# An antibody Fv against an Enterococcus minor capsid protein

A glutamate on a surface loop is the most distinctive residue of this site on the Enterococcus minor capsid protein. In the starting antibody Fv, heavy-chain side chains converge on it, while the other binding loops reach charged and hydrophobic residues nearby. All structures and outcomes here come from computational prediction, and none has been measured in an experiment.

Target sequence: MLIQKPPKETLIEEFDYREFLGEGDYNKPRYGESIKVKSVRIDRTPKYTFGSQGKQILFNATVFCYVGLTTPLPEFKEQDMLIFDGREHTVVSAAVFKEPYVDQIYSYEIGVI

Starting Fv: VH: EVQLQQSGPVLVKPGASVKISCKASGYTLTGSIMHWVRQSNGKSLEWIGRIYPNNGVTSYKHNFKDKASLTVDKSSSTAYMELHSLTSEDSAVYYCARRSLRYWGQGTTLTVSS VL: QAVVTQESALTTSPGETVTLTCRSSTGAVTTSYFPNWVQEKPDHLFTGLIAGTSTRNPGVPARFSGSLIGDKAALTITGAQTEDEAIYFCALSPNLLYVFGGGTKLTVL

This is the structural model for those sequences.
Amino acid sequence: MLIQKPPKETLIEEFDYREFLGEGDYNKPRYGESIKVKSVRIDRTPKYTFGSQGKQILFNATVFCYVGLTTPLPEFKEQDMLIFDGREHTVVSAAVFKEPYVDQIYSYEIGVI
Amino acid sequence: EVQLQQSGPVLVKPGASVKISCKASGYTLTGSIMHWVRQSNGKSLEWIGRIYPNNGVTSYKHNFKDKASLTVDKSSSTAYMELHSLTSEDSAVYYCARRSLRYWGQGTTLTVSS
Amino acid sequence: QAVVTQESALTTSPGETVTLTCRSSTGAVTTSYFPNWVQEKPDHLFTGLIAGTSTRNPGVPARFSGSLIGDKAALTITGAQTEDEAIYFCALSPNLLYVFGGGTKLTVL
Repeated sequence: MLIQKPPKETLIEEFDYREFLGEGDYNKPRYGESIKVKSVRIDRTPKYTFGSQGKQILFNATVFCYVGLTTPLPEFKEQDMLIFDGREHTVVSAAVFKEPYVDQIYSYEIGVI
Repeated sequence: EVQLQQSGPVLVKPGASVKISCKASGYTLTGSIMHWVRQSNGKSLEWIGRIYPNNGVTSYKHNFKDKASLTVDKSSSTAYMELHSLTSEDSAVYYCARRSLRYWGQGTTLTVSS
Repeated sequence: QAVVTQESALTTSPGETVTLTCRSSTGAVTTSYFPNWVQEKPDHLFTGLIAGTSTRNPGVPARFSGSLIGDKAALTITGAQTEDEAIYFCALSPNLLYVFGGGTKLTVL
């Protein structure tokens, strides 16, 4: 039994994706080719964490990708780059969620700065 | 540059379990997805599964779902694969790989001998 | 379940251009299949060459390129060298589960 995913009409956004390949010459980051990822939702509400220094940014945005709807679907990981709103965003968290009743991946939640 | 160092060769009897390690040297495993692959006699490669070290979520190829268990110890930057109920058909060289299948460990030879 | 098919063997000569292909039983290979090309040299030495359709790994010589040709993923070696004699594996991941091809033995004579 699979949980129903969001309606396609709610996944109207896209971003360009580049995989972080490590550091190259002069410790500059290297990125792979740009891939356009379609059928996503981008929540631009900042998320915060709280500590002894007060309120600190955790994510500037959260990106939601769903297996079977989002295409293509890269293997998102920390330090990867997402490009949307004319800006480069660095992945700082790539959480993967499974279906509750079957051993299959359901979605990704990607926190970016 | 991160290097993947795997544990040494293992000889065990059928029915045993074994735990293979893959240590990332010079870098932590945080955010680095680890893949596991084996190469059997006849030179075929089989993808076993992957682990997301951030939250420990795993995905397995169907035929390895009950054979393999993947874990990560973030404090030591070490990924582990435990293999259960071994048979001679599990004799192979086992590899860890990261950043998709870009960077590979040196392999761990597993021999299951009756 | 997907079956990934590669040429079993190919022969080329130094300086020639050779193309290895990778076909999926599930349909035409697209960028969402995230092709990976991996080289095996003697004594079980594995090196990733290409991940994704065309993204060459850092340190991999420029003579190796990846592409889609027709319904297949392709690895092209432009100006093959004797050290390129190896077994080349393709892996495809159309639904987040990698499947390897049987590998192509490339001979450079």

Antibody residues carry H: or L: for the heavy or light chain and are numbered sequentially along each, while target residues have no prefix. The glutamate is E75, which meets H:I33, H:H35 and H:R50. Each mutant is made from and compared with the parent, the best design up to that point.

## The rim around E19, E78 and V96

H:R102D is expected to reduce affinity sharply. In the parent, this CDR-H3 arginine forms a salt bridge with E19 and rests against L21. Aspartate is shorter and carries the same charge as E19, which may be why the model cannot place the mutant reliably. The parent stays.

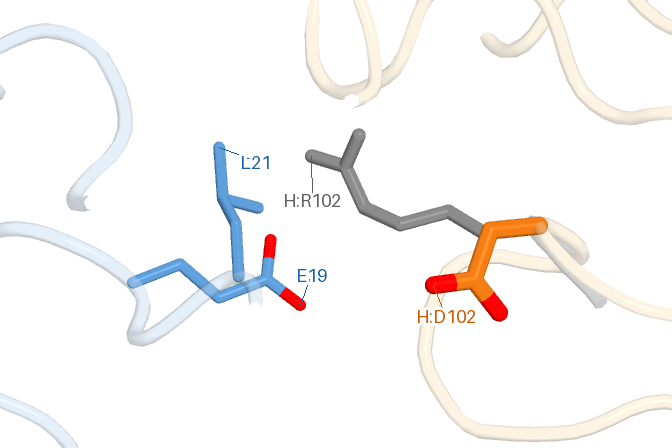
H:R102D overlaid on the parent's pose near E19 and L21, with the old side chain gray, the new one orange and target residues blue. Dashes in these pictures mark polar contacts in a single prediction; the description keeps to bonds found in a majority of the models.

With H:G31K + L:F34L, predicted affinity increases, and the mutant becomes the parent. The CDR-H1 glycine only grazes K77 and E78, whereas lysine forms a salt bridge with E78. In CDR-L1, phenylalanine's packing on P74 gives way to light leucine contacts with I35, L73 and P74. Elsewhere, L:T53 gains hydrogen bonding to E33 and H:S59 meets I105, while L21 loses contact with H:R102 and L:P58. The salt bridge is a plausible contributor, but neither swap is tested alone.

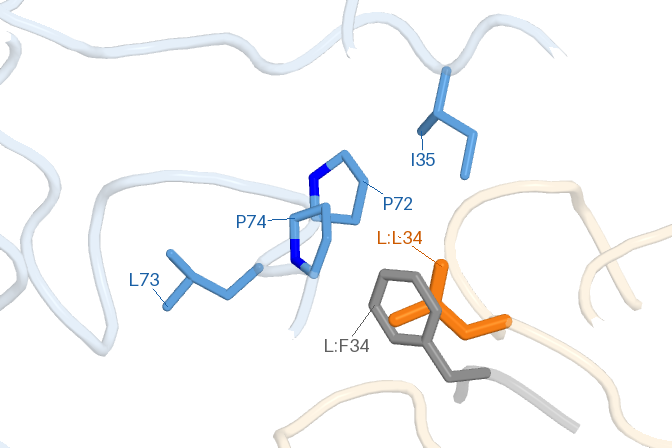
L:F34L beside I35, P72, L73 and P74.

H:S59R scores far below the parent and is discarded. The CDR-H2 serine sits against I105, and the mutant yields no trustworthy pose. A long, charged side chain may be hard to fit against this hydrophobic residue.

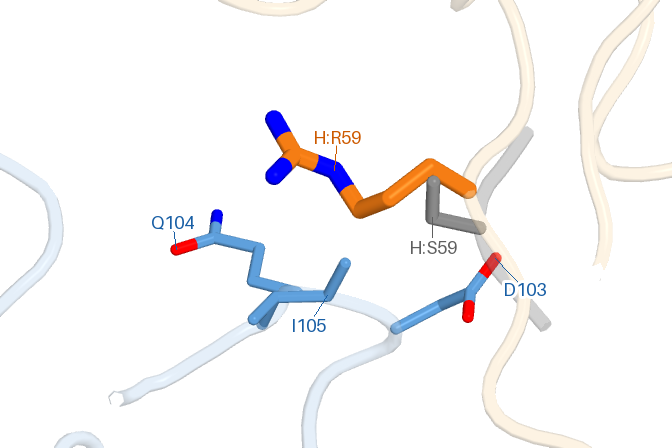
H:S59R overlaid on the parent's pose near D103, Q104 and I105.

H:R102N is much less likely to bind, by the model, and is also dropped. Asparagine cannot form the salt bridge with E19, and no reliable complex emerges. Since it is neutral, the result suggests that losing arginine's charge and reach is costly even without repulsion.

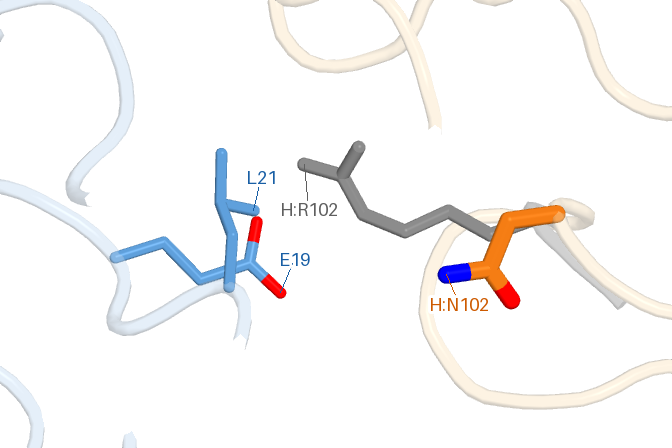
H:R102N overlaid on the parent's pose near E19 and L21.

For H:N55R, predicted affinity decreases steeply, so the parent stands. This CDR-H2 asparagine hydrogen-bonds to the backbone of V96, and the mutant has no dependable pose. A compact amide probably suits the close approach to this strand better than a long cation.

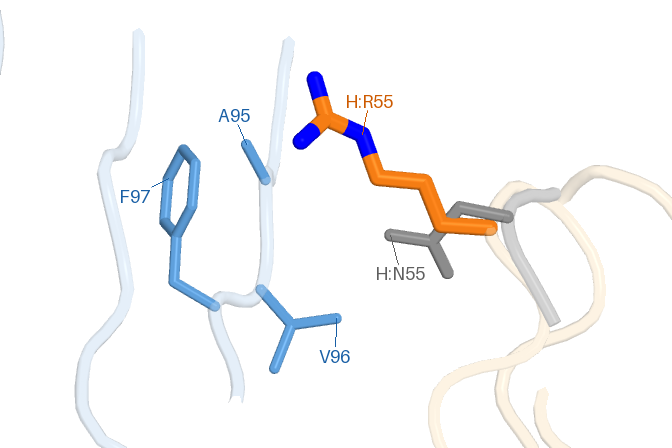
H:N55R overlaid on the parent's pose near A95, V96 and F97.

## The loop carrying P72, E75 and K77

H:I33T is expected to enhance affinity and is carried forward. Both side chains pack against E75, so the contacts alone do not explain the gain. Threonine keeps the branched shape of isoleucine while adding a hydroxyl, plausibly a better neighbour for a carboxylate.

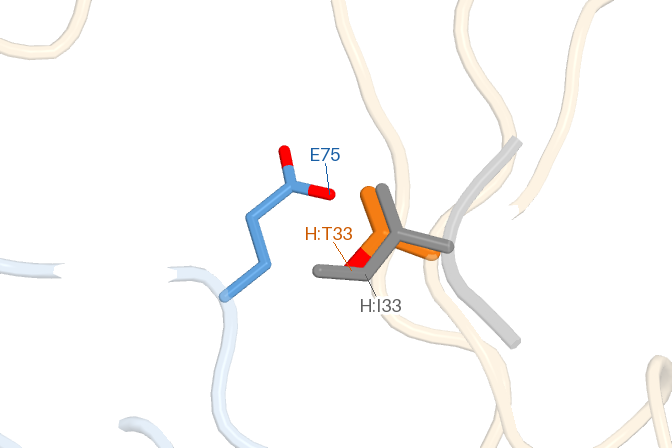
H:I33T beside E75.

H:S32Y scores above the parent and replaces it. Serine scarcely reaches K77, but tyrosine packs against it, and an aromatic ring is a good surface for a lysine's long chain. In CDR-H3, H:R99 trades a hydrogen bond to the F20 backbone for one to Y17 and gains a salt bridge with E19. The H:N55 bond to V96 and the L:L96 contact with V67 disappear. The benefit may come from the ring, the rearrangement or both.

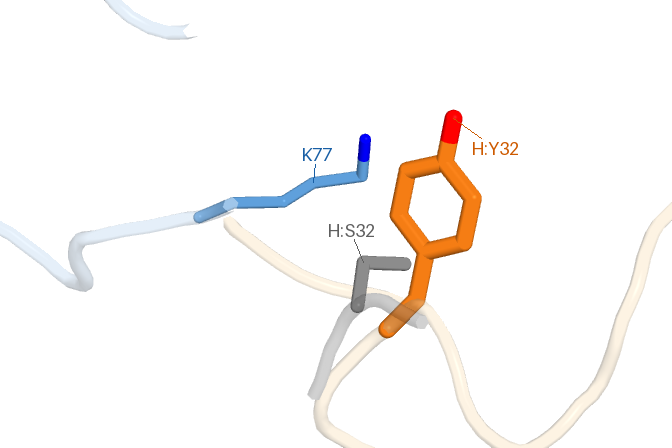
H:S32Y beside K77.

H:S59G + L:S32G is less likely to bind, by the model, and is not kept. The heavy-chain position leaves I105 and only brushes D103, while the light-chain position loses most of its contact with P72. H:N55 regains its bond to V96. Reduced packing is a reasonable explanation, though the cost cannot be divided between the glycines.

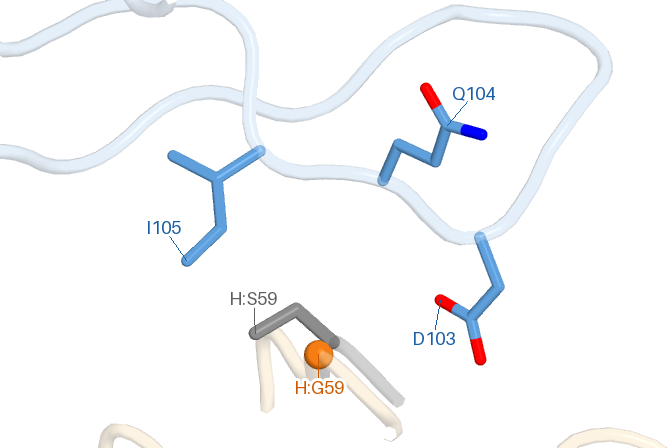
H:S59G near D103, Q104 and I105.

## The acidic pocket and its flanks

H:R99D is expected to reduce affinity greatly and is rejected. The parent's arginine forms salt bridges with E19 and D80, hydrogen-bonds to Y17 and the E75 backbone, and packs on E19, E75 and K77. Aspartate would put a negative charge among these acids, and the model finds no convincing pose.

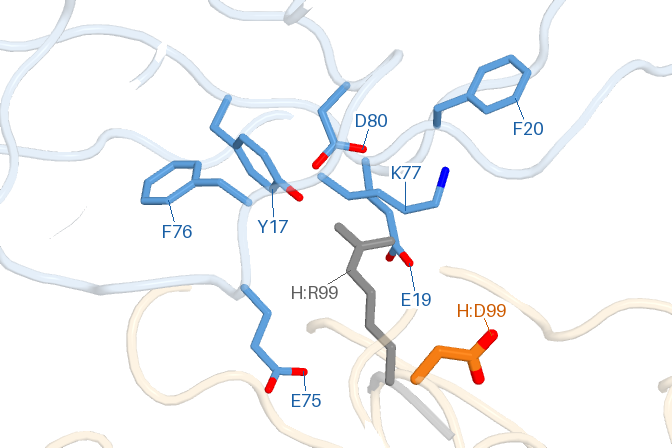
H:R99D overlaid on the parent's pose among Y17, E19, E75, K77 and D80.

H:Y52K + H:R99L scores far below the parent, which stays. The CDR-H2 tyrosine lies on V96, I105 and Y108 and hydrogen-bonds to Y108. Lysine brings charge to that largely nonpolar patch, while leucine offers the acidic pocket neither charge nor hydrogen bonds. No reliable pose results, and either swap could be responsible.

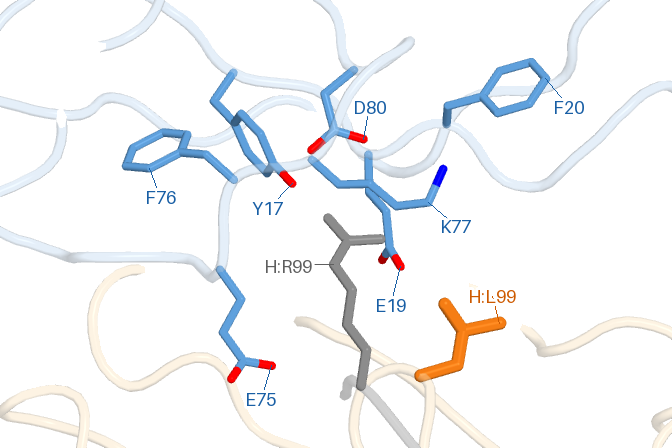
H:R99L overlaid on the parent's pose among Y17, E19, E75, K77 and D80.

With H:T58A + L:S32D, predicted affinity increases, and both swaps are carried forward. The CDR-H2 threonine only skims D103, and alanine skims D103 and Q104. The light-chain aspartate packs on P72, as serine does. These small differences do not account for the gain, although an acid here may be favored by the nearby K38.

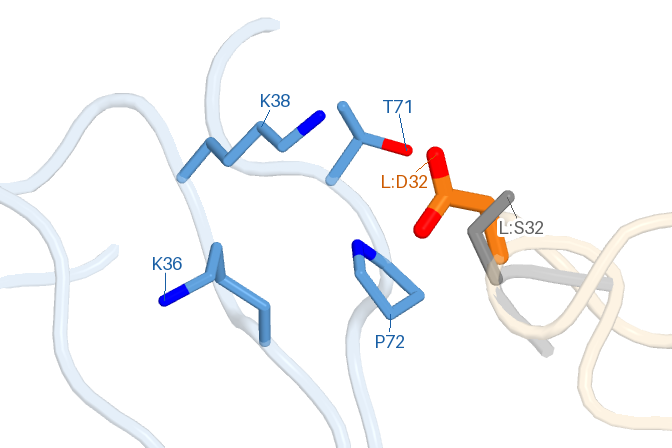
L:S32D near K36, K38, T71 and P72.

H:S59T + H:R99E is far less likely to bind, by the model, and is set aside. Threonine adds a methyl group where serine meets Q104 and I105, and glutamate reverses the charge facing E19 and D80. The complex cannot be placed with confidence. Given the H:R99D result, the charge reversal is the likelier cause, and little can be said about threonine.

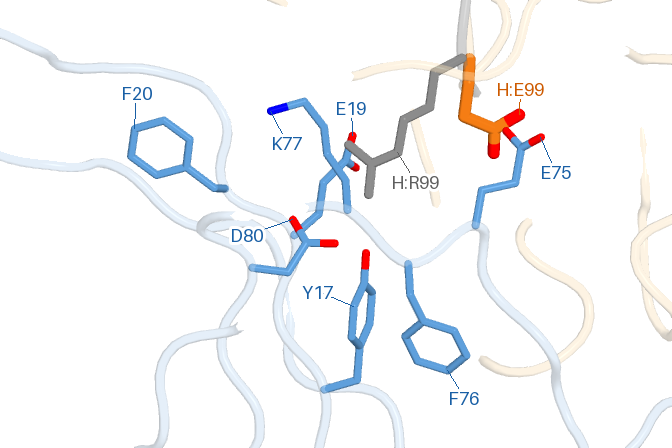
H:R99E overlaid on the parent's pose among Y17, E19, E75, K77 and D80.

For H:H35N + H:R99M, predicted affinity decreases sharply, and the parent is retained. The histidine hydrogen-bonds to E75, which the shorter asparagine may not reach. Methionine approaches arginine in length but cannot form its salt bridges. With no credible pose and no test of either swap alone, their separate effects are unknown.

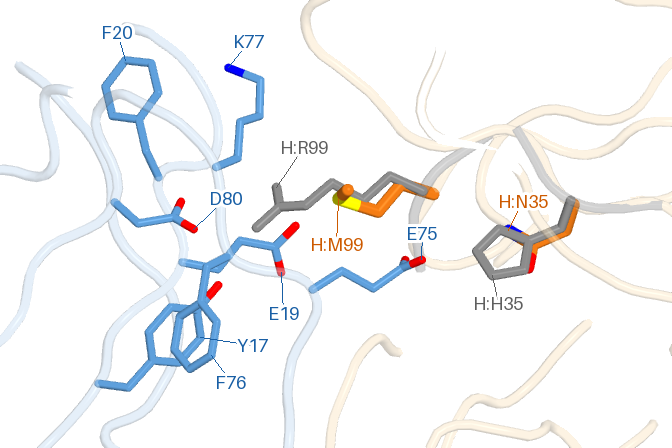
H:H35N + H:R99M overlaid on the parent's pose near Y17, E19, E75, K77 and D80.

## The hydrophobic patch and the outer contacts

H:Y52L scores far below the parent and is dropped. Leucine still touches V96 but loses the packing on I105 and Y108 and the hydrogen bond to Y108. H:V57 also leaves V96, H:T33 loses a hydrogen bond to E75, and H:R99 sits close to the like-charged K77. Hydrophobicity alone appears insufficient here, and the patch probably needs tyrosine's broad ring, its hydroxyl or both.

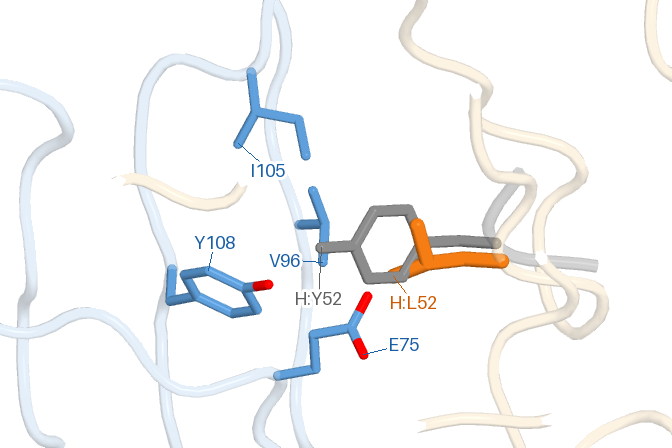
H:Y52L near E75, V96, I105 and Y108.

L:N57T + L:P94F is expected to enhance affinity and becomes the parent. The CDR-L2 position makes no lasting contact before or after, and in CDR-L3 phenylalanine gives up proline's faint contact with P72 and L73. Around them, L:T31 gains packing on I35 and L:P58 on L21 and R30, while L:D32 leaves P72 and L:T53 loses its bonding to E33. The effect seems indirect, perhaps a change in how the light-chain loops sit, and cannot be assigned to either swap.

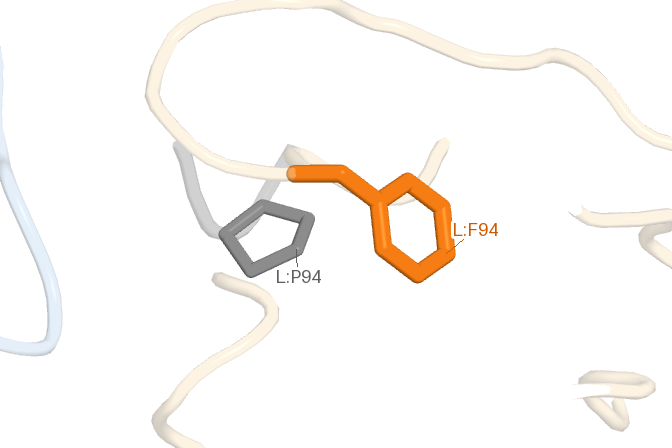
L:P94F, with the earlier binder overlaid on the new pose and no target residue near enough to draw.

L:L96M leaves predicted affinity essentially unchanged, so leucine stays. Methionine keeps the CDR-L3 contacts with L73, I105 and Y108 and adds V67. The patch seems to accept either nonpolar side chain, with no evident reward for the extra reach.

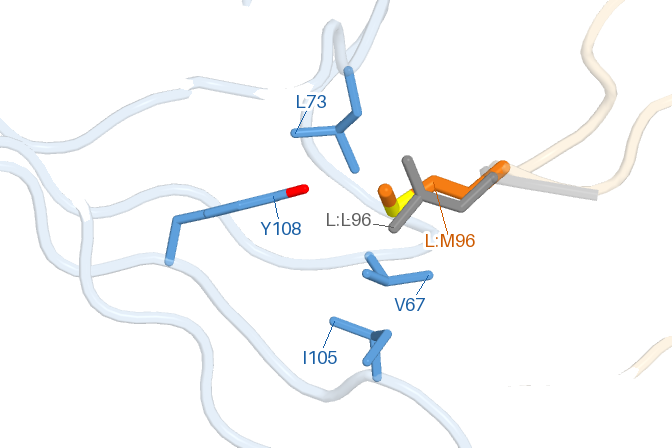
L:L96M beside V67, L73, I105 and Y108.

H:R102Y + L:T55L is expected to reduce affinity substantially and is not adopted. Tyrosine loses the E19 salt bridge and finds no stable partner. Leucine keeps the CDR-L2 packing on L21 and G32 but lacks threonine's hydrogen bond to the E33 backbone. L:S54 gains a bond to E33, while the H:S100 backbone loses its bond to E75, among other shifts. The lost salt bridge fits the earlier H:R102 results, though both swaps may contribute.

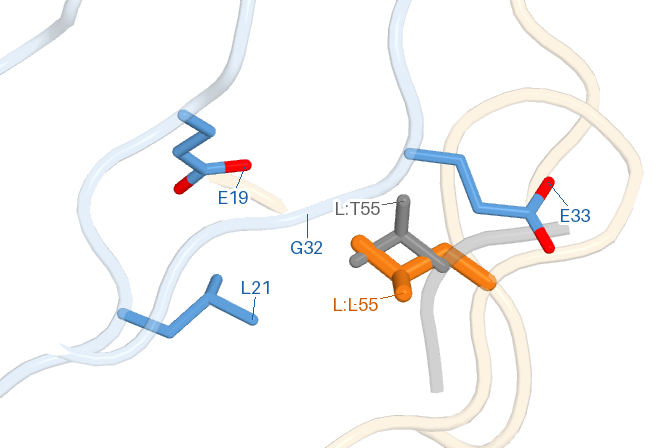
L:T55L near E19, L21, G32 and E33.

H:Y32D + H:R102D scores below the parent, which remains. H:D32 still packs on K77 but forms no salt bridge with it, and H:D102 loses hold of E19. H:T33 and H:S100 lose their hydrogen bonds to E75, and H:R99 comes near the positive charge of K77. The drop is milder than for H:R102D alone, but the parents differ, so this does not show that H:Y32D compensates.

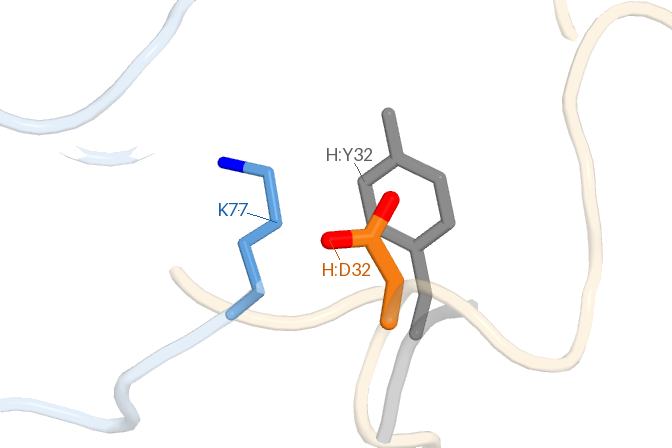
H:Y32D beside K77.

## The assembled interface

The best design carries H:G31K + H:S32Y + H:I33T + H:T58A + L:S32D + L:F34L + L:N57T + L:P94F. It scores far above the starting Fv, and its interface is modelled with confidence.

Final Fv: VH: EVQLQQSGPVLVKPGASVKISCKASGYTLTKYTMHWVRQSNGKSLEWIGRIYPNNGVASYKHNFKDKASLTVDKSSSTAYMELHSLTSEDSAVYYCARRSLRYWGQGTTLTVSS VL: QAVVTQESALTTSPGETVTLTCRSSTGAVTTDYLPNWVQEKPDHLFTGLIAGTSTRTPGVPARFSGSLIGDKAALTITGAQTEDEAIYFCALSFNLLYVFGGGTKLTVL

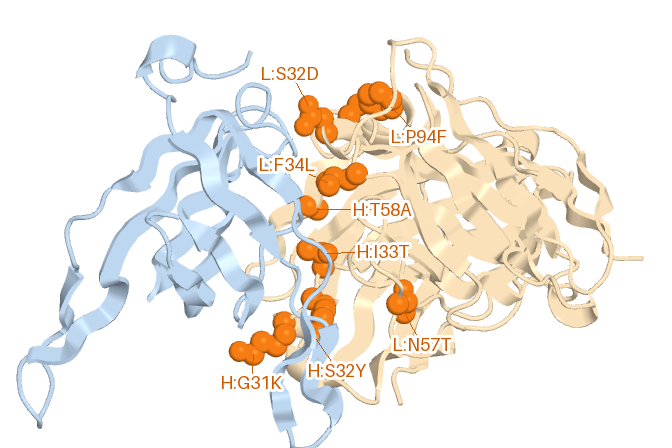
The final complex, with the target pale blue, the binder pale orange and side chains that differ from the start as orange spheres.

The predictions favor a polar cradle for E75, built from a salt bridge with H:R50 and hydrogen bonds from H:T33, H:H35 and the H:S100 backbone. Beside it they favor arginine at H:99, bridging E19 and D80, and at H:102, pairing with E19. Every mutant that replaces either arginine has lower predicted affinity. Tyrosine is preferred at H:32, against K77, and at H:52, across V96, I105 and Y108, where leucine or methionine at L:96 adds nonpolar packing.

At the edge, L:D32 pairs with K38 in the final model, and L:T55 bonds to the E33 backbone. The earlier salt bridge from H:K31 to E78 is not among the final contacts, so its value is less certain. The predictions argue against acidic or neutral replacements for the CDR-H3 arginines, leucine in place of H:Y52, arginine at H:55 or H:59, and glycines at H:59 and L:32 together.